Side-chain preferences of a nanobody against the cold shock protein CspA7

The surface of CspA7 that this nanobody was modelled to cover is mostly beta sheet, with a cluster of exposed phenylalanines, a histidine, and several lysines and aspartates on the strands and adjoining loops. None of these binders was made or assayed, so every structure and binding effect below is a prediction.

Target sequence: MPKGTVKFFNDDKGFGFITPEDGGTDVFVHVSALQHGGSLKEGDKVSYDVGQDRKTGKSKAENVSVL

Starting nanobody: EVQLVESGGGLVQPGGSLTLSCAASGSYDYVIAEAWYRQAPGKKRELVAEIYFSGSINYMDSVKGRFTISRDNAKNSVYLQMNSLRAEDTAVYYCAADTIRNDRLIPKHWGQGTLVTVSS

Predicted complex (target, then binder):
Amino acid sequence: MPKGTVKFFNDDKGFGFITPEDGGTDVFVHVSALQHGGSLKEGDKVSYDVGQDRKTGKSKAENVSVL
Amino acid sequence: EVQLVESGGGLVQPGGSLTLSCAASGSYDYVIAEAWYRQAPGKKRELVAEIYFSGSINYMDSVKGRFTISRDNAKNSVYLQMNSLRAEDTAVYYCAADTIRNDRLIPKHWGQGTLVTVSS
């Protein structure tokens, strides 16, 4: 299960990006992808799945949990 | 870049209904929020309704129960159904969007506006 660190998080708009633990391109995350609700902040360690945004086809984080 | 085009404005009697449409086109990685704003002559532009990436919706108090924002992702369009229109709803209505490109929040994009006039 991919793990990473939240690079930044915009509280007002509810989005941010995750830097993958093993390298690679940052992954978009929206607050609605959190399994347990709440929010994220820069530096949070997370586990996640990688999915695709149906509107644009771009990658996004899914089933996100703060570790 | 994103381009937003509003349509559906017009003249309507008090108590009537209109549906505004906003078609989005152009290049973006994600759309974080889409909204309708309005501006009456001599007044500040104000947020009317907003729909977020999650599908969560927010309305200004004076339109709750009368207006409904909705989204059709297949058509890249956002709608504002306006019912029970009142004279104070007369304004130019603007579509706006917050988008992401290259991992950055791009400054809010605005449409050209569509005029709604509520008059006898």
């Amino acid at each position: 299960m991919p793990k990473g660190t939240v690079k930044f998080f915009n509280d007002d708009k509810g989005f941010g990006f995750i830097t993958p633990e093993d390298g690679g391109t940052d992954v978009f995350v929206h607050v609605s992808a959190l399994q347990h609700g709440g929010s994220l902040k820069e530096g949070d360690k997370v586990s996640y799945d990688v999915g695709q945004d149906r509107k644009t086809g771009k990658s996004k984080a899914e089933n996100v949990s703060v570790l | 870049e994103v381009q937003l085009v509003e349509s559906g404005g017009g003249l309507v009697q008090p108590g009537g209904s209109l549906t505004l449409s906003c078609a989005a086109s152009g290049s973006y990685d994600y759309v974080i929020a889409e909204a309708w704003y309005r501006q009456a002559p001599g007044k500040k532009r104000e947020l009317v309704a907003e729909i977020y990436f999650s599908g969560s919706i927010n309305y200004m108090d004076s339109v709750k129960g009368r207006f409904t924002i909705s989204r059709d992702n297949a058509k890249n369009s956002v709608y504002l159904q306006m019912n029970s229109l009142r004279a104070e709803d007369t304004a130019v209505y603007y579509c706006a969007a917050d988008t992401i490109r290259n991992d950055r929040l791009i400054p809010k994009h605005w449409g050209q506006g569509t005029l709604v006039t509520v008059s006898s």

Numbering runs sequentially along each chain and follows no antibody scheme. Each step made one change to the incumbent, meaning the best design so far, and was judged against it. The starting design could not be placed reliably on the target.

1. The first change was tyrosine in place of Glu50, in the binder's CDR2, and the predicted outcome was a loss of affinity. A negative charge gave way to a large aromatic ring, but neither version had a trustworthy pose, so no contact could explain the result. Glu50 stayed.

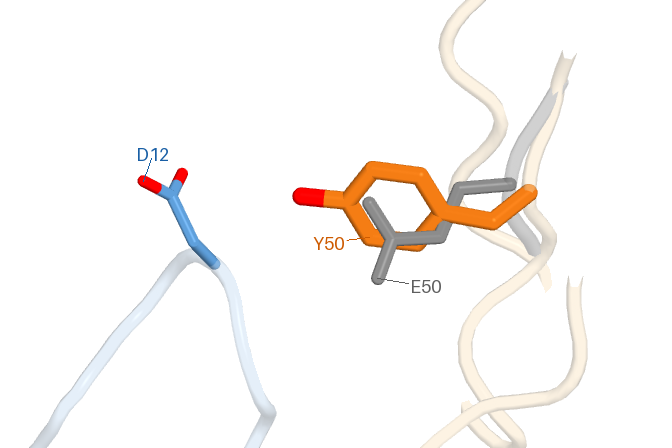
Tyrosine (orange) in place of Glu50 (gray) near target Asp12 (blue), with the old binder laid onto the new pose. These views use one predicted model apiece and draw its polar contacts as dashes; the discussion ignores those that don't recur across predictions.

2. With isoleucine in place of Tyr30, in CDR1, the binder was expected to come out behind the incumbent. The change traded a ring and its hydroxyl for a smaller, branched hydrocarbon. Both binding geometries were again uncertain, which left the cause open, and the starting design remained the incumbent.

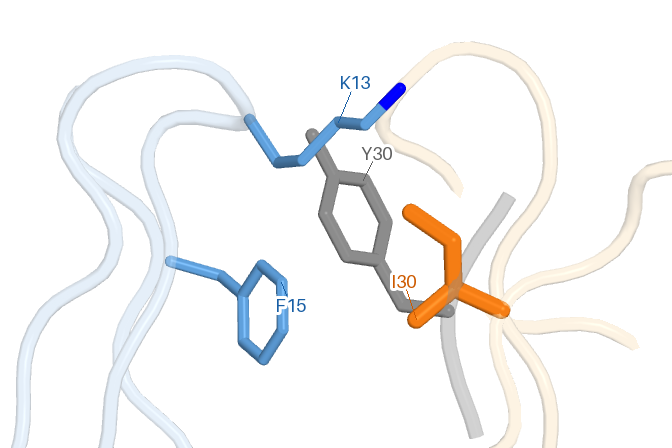
Isoleucine in place of Tyr30 near target Lys13 and Phe15, with the old binder laid onto the new pose.

3. In the variant with leucine in place of Ile106, in CDR3, modelled binding was stronger than in the incumbent. The nanobody now took up a well-defined position, yet Leu106 itself made no consistent contact with the target. Moving the side-chain branch away from the backbone may have helped CDR3 adopt a useful shape, though the contacts could not establish that. Leu106 was carried forward.

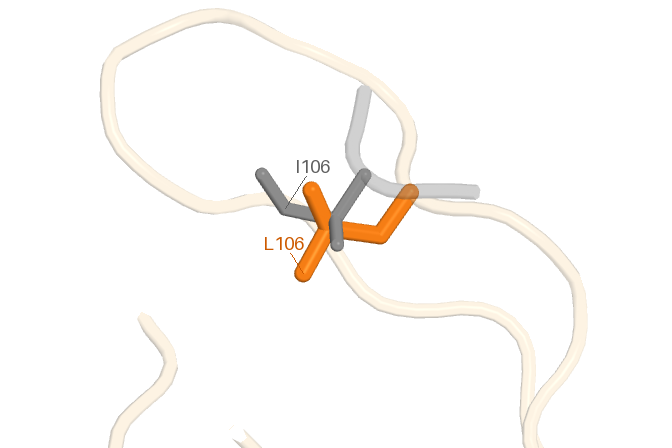
Leucine in place of Ile106, with no target residue close enough to draw.

4. Putting threonine in place of Asp103, in CDR3, brought a steep decline in predicted binding. The aspartate had rested against target Phe17, close to the like charge of target Asp26. Threonine removed that charge, but the variant had no dependable pose. Neutrality alone was evidently not enough, and a short side chain branched at the beta carbon may have fitted poorly. Asp103 stayed.

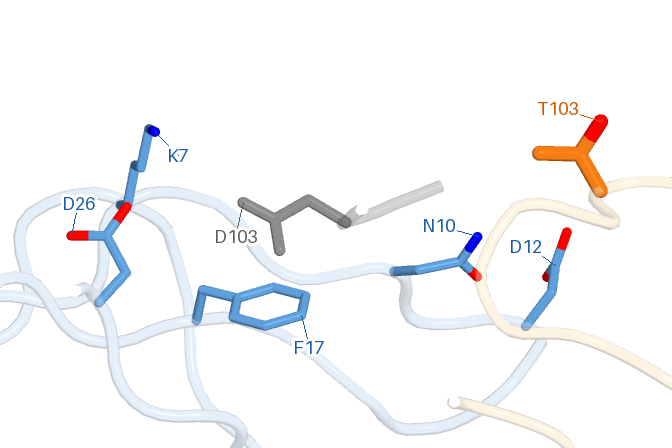
Threonine in place of Asp103, overlaid on the earlier pose near target Lys7, Phe17 and Asp26.

5. With leucine in place of Tyr30, the computed interaction lost a great deal of strength. In the incumbent, this CDR1 tyrosine lay against target Phe28 and Lys58 and hydrogen bonded to the backbone of target Ser59. Leucine offered hydrophobic bulk without a flat ring or a hydroxyl, which plausibly explained why the variant could not be placed reliably. The change was dropped.

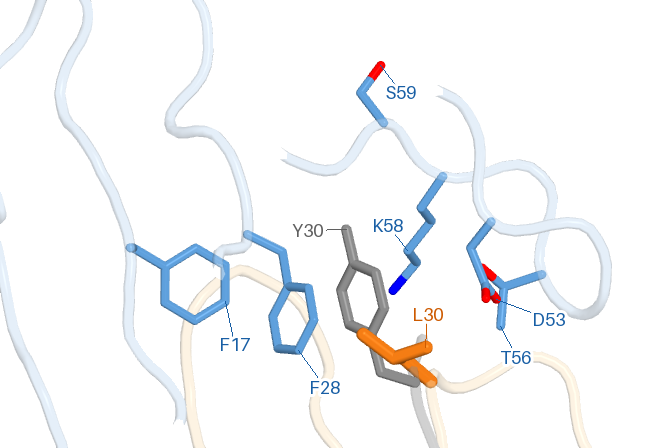
Leucine in place of Tyr30, with target residues including Phe28, Lys58 and Ser59.

6. Next came valine in place of Asp103, and the prediction was a large loss of affinity. The aspartate's contact with target Phe17 gave way to an uncertain binding geometry. Valine has nearly the shape of threonine, so their shared result suggested that short, beta-branched residues suited this spot badly, with or without a hydroxyl. The incumbent stood.

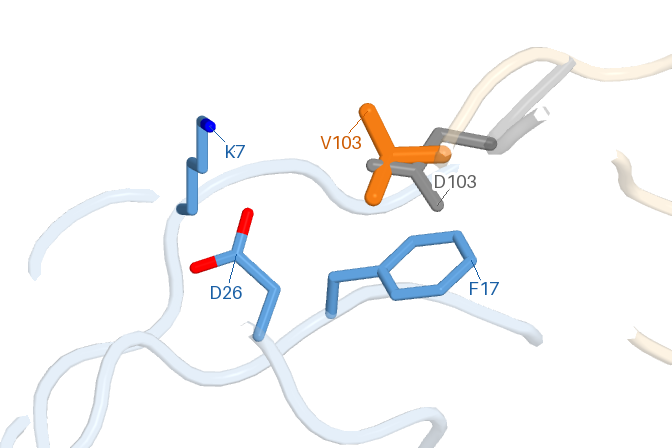
Valine in place of Asp103, with target Lys7, Phe17 and Asp26.

7. A binder with methionine in place of Tyr30 was expected to finish far behind the incumbent. Methionine is flexible and often sits well beside aromatic rings such as target Phe28, but no convincing pose emerged. It could supply neither the tyrosine's flat face nor its hydrogen bond to target Ser59, and either might have mattered. Tyr30 was kept.

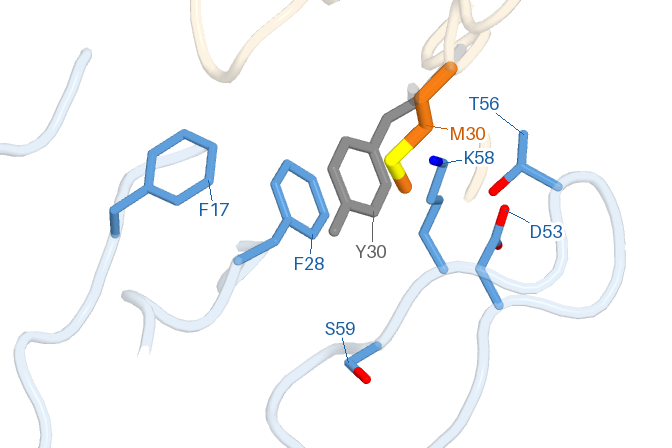
Methionine in place of Tyr30, overlaid on the earlier pose near target Phe28, Lys58 and Ser59.

8. In the variant with phenylalanine in place of Tyr28, in CDR1, predicted binding was about as strong as in the incumbent. The tyrosine had touched target Lys55 and Thr56. Phenylalanine kept only the Thr56 contact, while the binder's Tyr30 gained one with target Phe17. The hydroxyl at position 28 therefore seemed dispensable, but with no clear advantage the change was not adopted.

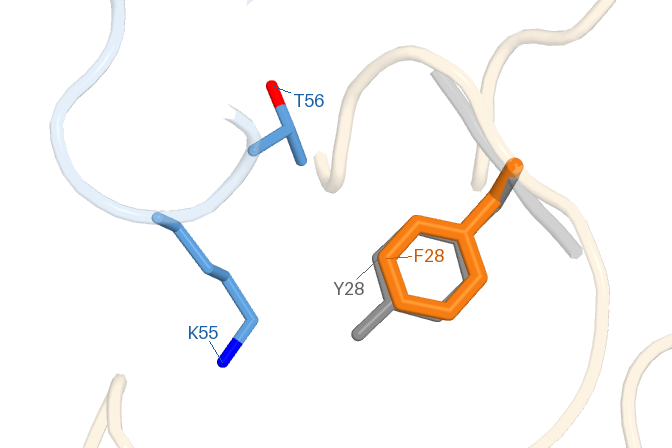
Phenylalanine in place of Tyr28, with target Lys55 and Thr56.

9. Introducing tyrosine in place of Leu105, in CDR3, gave a sharp decline in modelled binding. The leucine had nestled against target Lys13 and Phe15, where a hydrocarbon can meet both the lysine's nonpolar stem and the ring. With tyrosine the pose became uncertain, perhaps because the longer, stiffer side chain did not fit. Leu105 stayed.

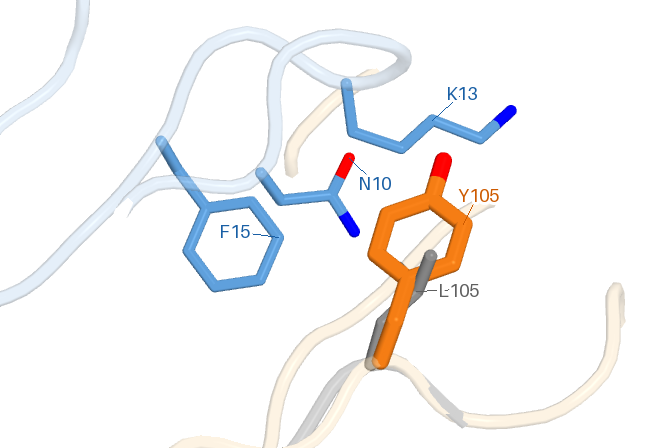
Tyrosine in place of Leu105, overlaid on the earlier pose near target Asn10, Lys13 and Phe15.

10. With leucine in place of Ile32, in CDR1, the computed interaction gained a great deal of strength. Isoleucine had contacted target Lys13, Phe15 and Phe28, whereas leucine touched only the two phenylalanines. Since the two side chains are isomers, the gain presumably came from shape, with leucine sitting more comfortably on the rings or easing the local backbone. The contacts alone did not explain its size. Leu32 joined Leu106 in the incumbent.

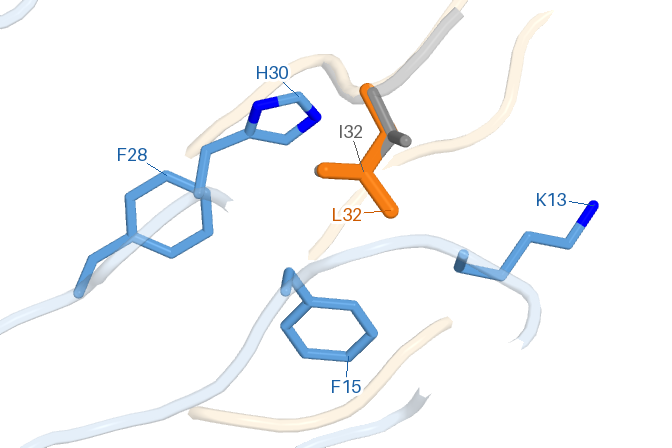
Leucine in place of Ile32, with target Lys13, Phe15, Phe28 and His30.

11. For asparagine in place of Val31, also in CDR1, the predicted outcome was a large loss of affinity. Valine had leaned on target Lys55, and the asparagine variant had no reliable placement. A compact hydrocarbon probably suited the lysine's carbon chain better than a polar amide, which is costly to take out of water. Val31 was retained.

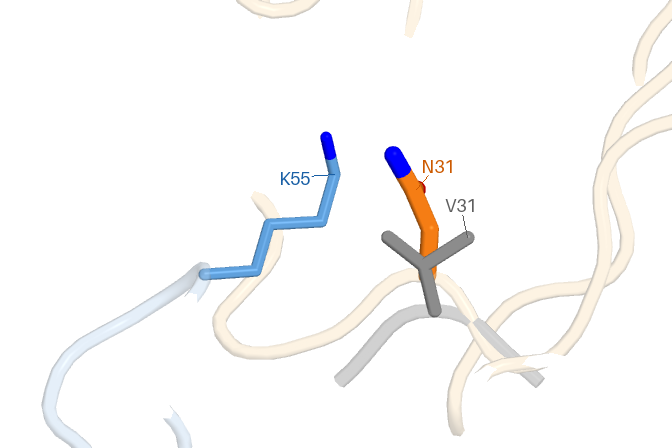
Asparagine in place of Val31, overlaid on the earlier pose near target Lys55.

12. The binder with glutamine in place of Asp103 was expected to come out ahead of the incumbent. Glutamine kept the contact with target Phe17, added one with target Phe8, and hydrogen bonded to target Lys7 and Asp26, although the binder's Ile100 lost touch with Phe17. A likely repulsion from Asp26 had thus become a hydrogen bond. Threonine and valine had also removed the charge, so the benefit probably depended on glutamine's reach and on an amide that both donates and accepts hydrogen bonds. Gln103 was carried forward.

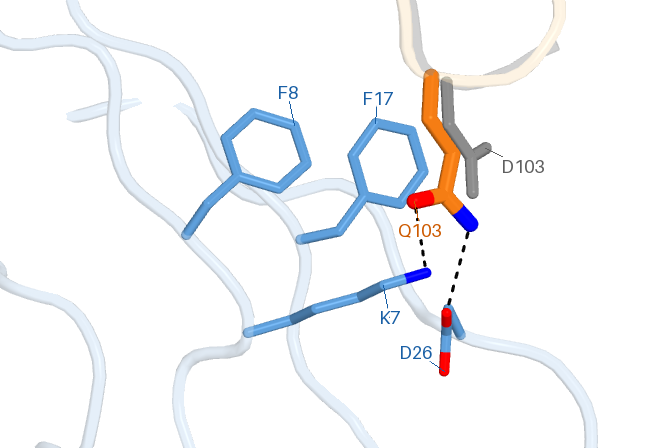
Glutamine in place of Asp103, with target Lys7, Phe8, Phe17 and Asp26.

13. In the variant with glycine in place of Asp98, in CDR3, modelled binding was much weaker than in the incumbent. The aspartate had formed a salt bridge with target Lys13, and without it the pose was poorly defined. Glycine also loosens a backbone, so the missing charge may not have been the only cause. Asp98 stayed.

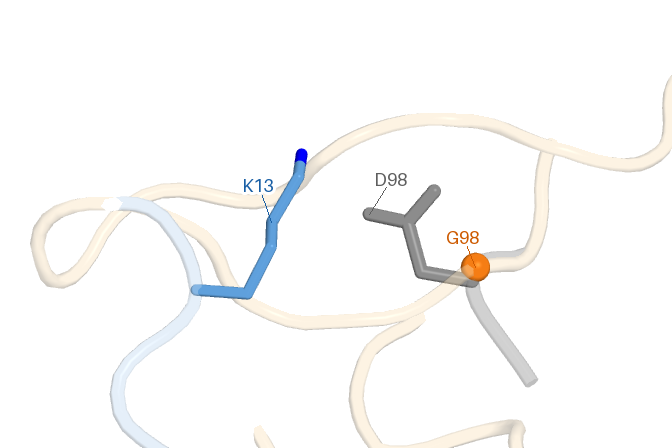
Glycine in place of Asp98, overlaid on the earlier pose near target Lys13.

14. Putting glutamate in place of Tyr30 produced a severe decline in predicted binding. An acid might in principle have paired with target Lys58, but no credible pose replaced the tyrosine's contacts with target Phe28, Lys58 and Ser59. Together with the isoleucine, leucine and methionine results, this pointed to a need for the ring, its hydroxyl or both. The incumbent was unchanged.

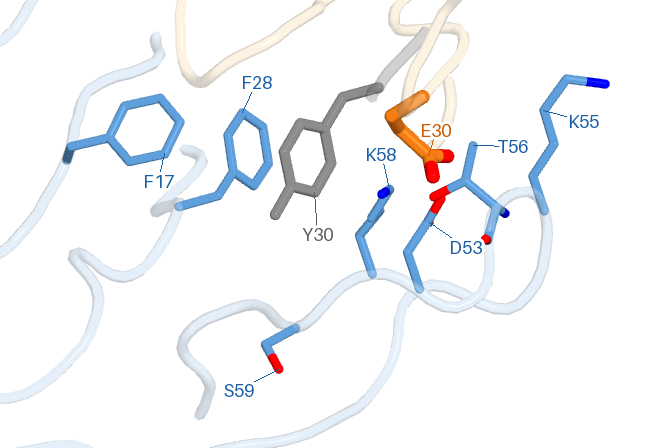
Glutamate in place of Tyr30, overlaid on the earlier pose near target Phe28, Asp53, Lys58 and Ser59.

15. With glutamine in place of Glu34, in CDR1, the computed interaction lost much of its strength. The glutamate had made a salt bridge with target Lys55, and the variant could not be positioned with confidence. Because glutamine is almost the same size and shape, the negative charge was the likeliest thing missing. Glu34 was kept.

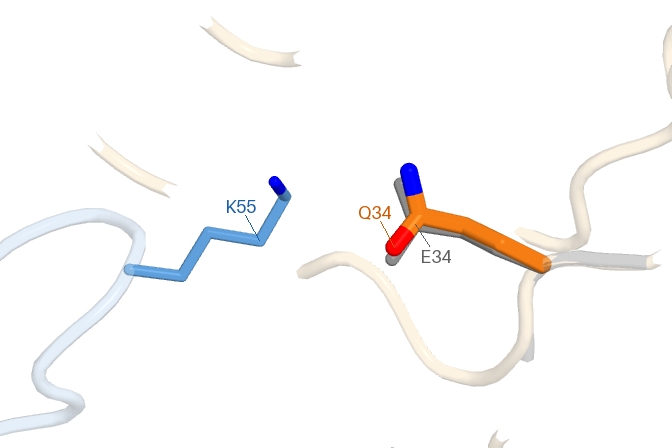
Glutamine in place of Glu34, overlaid on the earlier pose near target Lys55.

16. For leucine in place of Val31, the prediction was a loss of affinity. Leucine touched target Lys55 as valine had, but the salt bridge between that lysine and the binder's Glu34 disappeared. The larger side chain may have nudged the charged pair apart, keeping its own contact at a neighbour's expense. Val31 stayed.

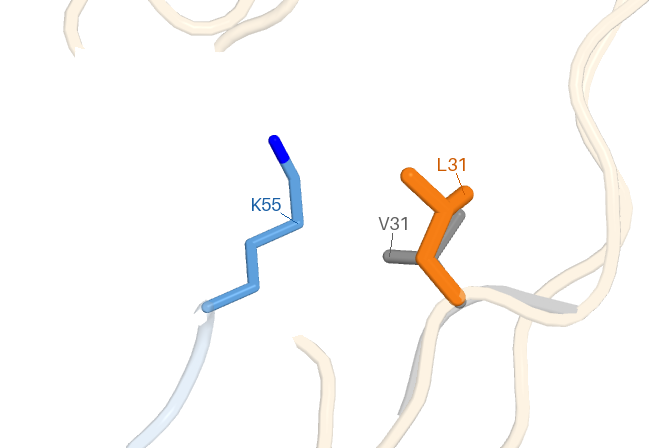
Leucine in place of Val31, with target Lys55.

The best design overall was the incumbent from step 12, with leucine in place of Ile32, glutamine in place of Asp103 and leucine in place of Ile106. Its predicted binding was far better than that of the start, and its interface was modelled with confidence.

Final nanobody: EVQLVESGGGLVQPGGSLTLSCAASGSYDYVLAEAWYRQAPGKKRELVAEIYFSGSINYMDSVKGRFTISRDNAKNSVYLQMNSLRAEDTAVYYCAADTIRNQRLLPKHWGQGTLVTVSS

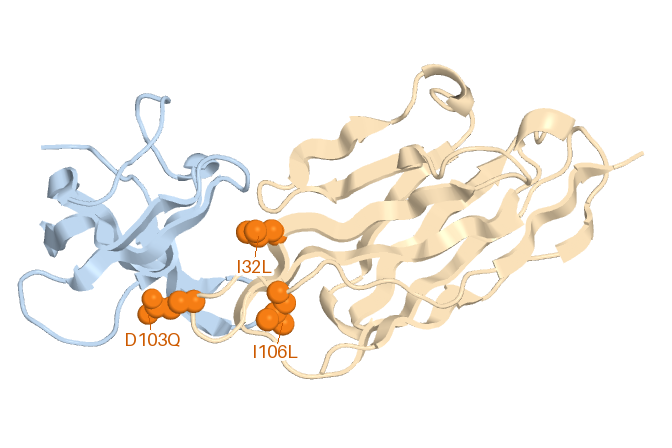
The whole final complex, with the target pale blue, the binder pale orange and the side chains that differ from the start as orange spheres.

Taken together, the predictions favored a binder that covered the target's phenylalanines with well-fitted nonpolar side chains. The binder's Leu32 and Ile100 lay on target Phe15 and Phe28, and its Leu105 on target Phe15 and Lys13. Its Tyr30 combined packing on target Phe28 with a hydrogen bond to the target backbone, and outranked every replacement tried. Where target Phe8 and Phe17 met Lys7 and Asp26, the preferred partner was a long, neutral amide at binder position 103. Leucine was also favored at binder position 106, apparently for an indirect reason.

Around that patch, the predictions favored acids facing the target's lysines, with binder Glu34 paired to Lys55, binder Asp98 paired to Lys13, and a compact valine at binder position 31 beside the first pair. Other contacts were never varied, so their worth remained unknown: binder Asp29 formed a salt bridge with target Lys58, binder Phe53 lay against target Phe28, His30, Asp53 and Lys60, and the framework's Asn73 and Asn76 hydrogen bonded to target Lys55.

The binder changes to avoid, as far as these predictions went, were removing the charge at 34 or 98, giving up the tyrosine at 30, placing short beta-branched residues at 103, putting tyrosine at 105, and making 31 larger or polar.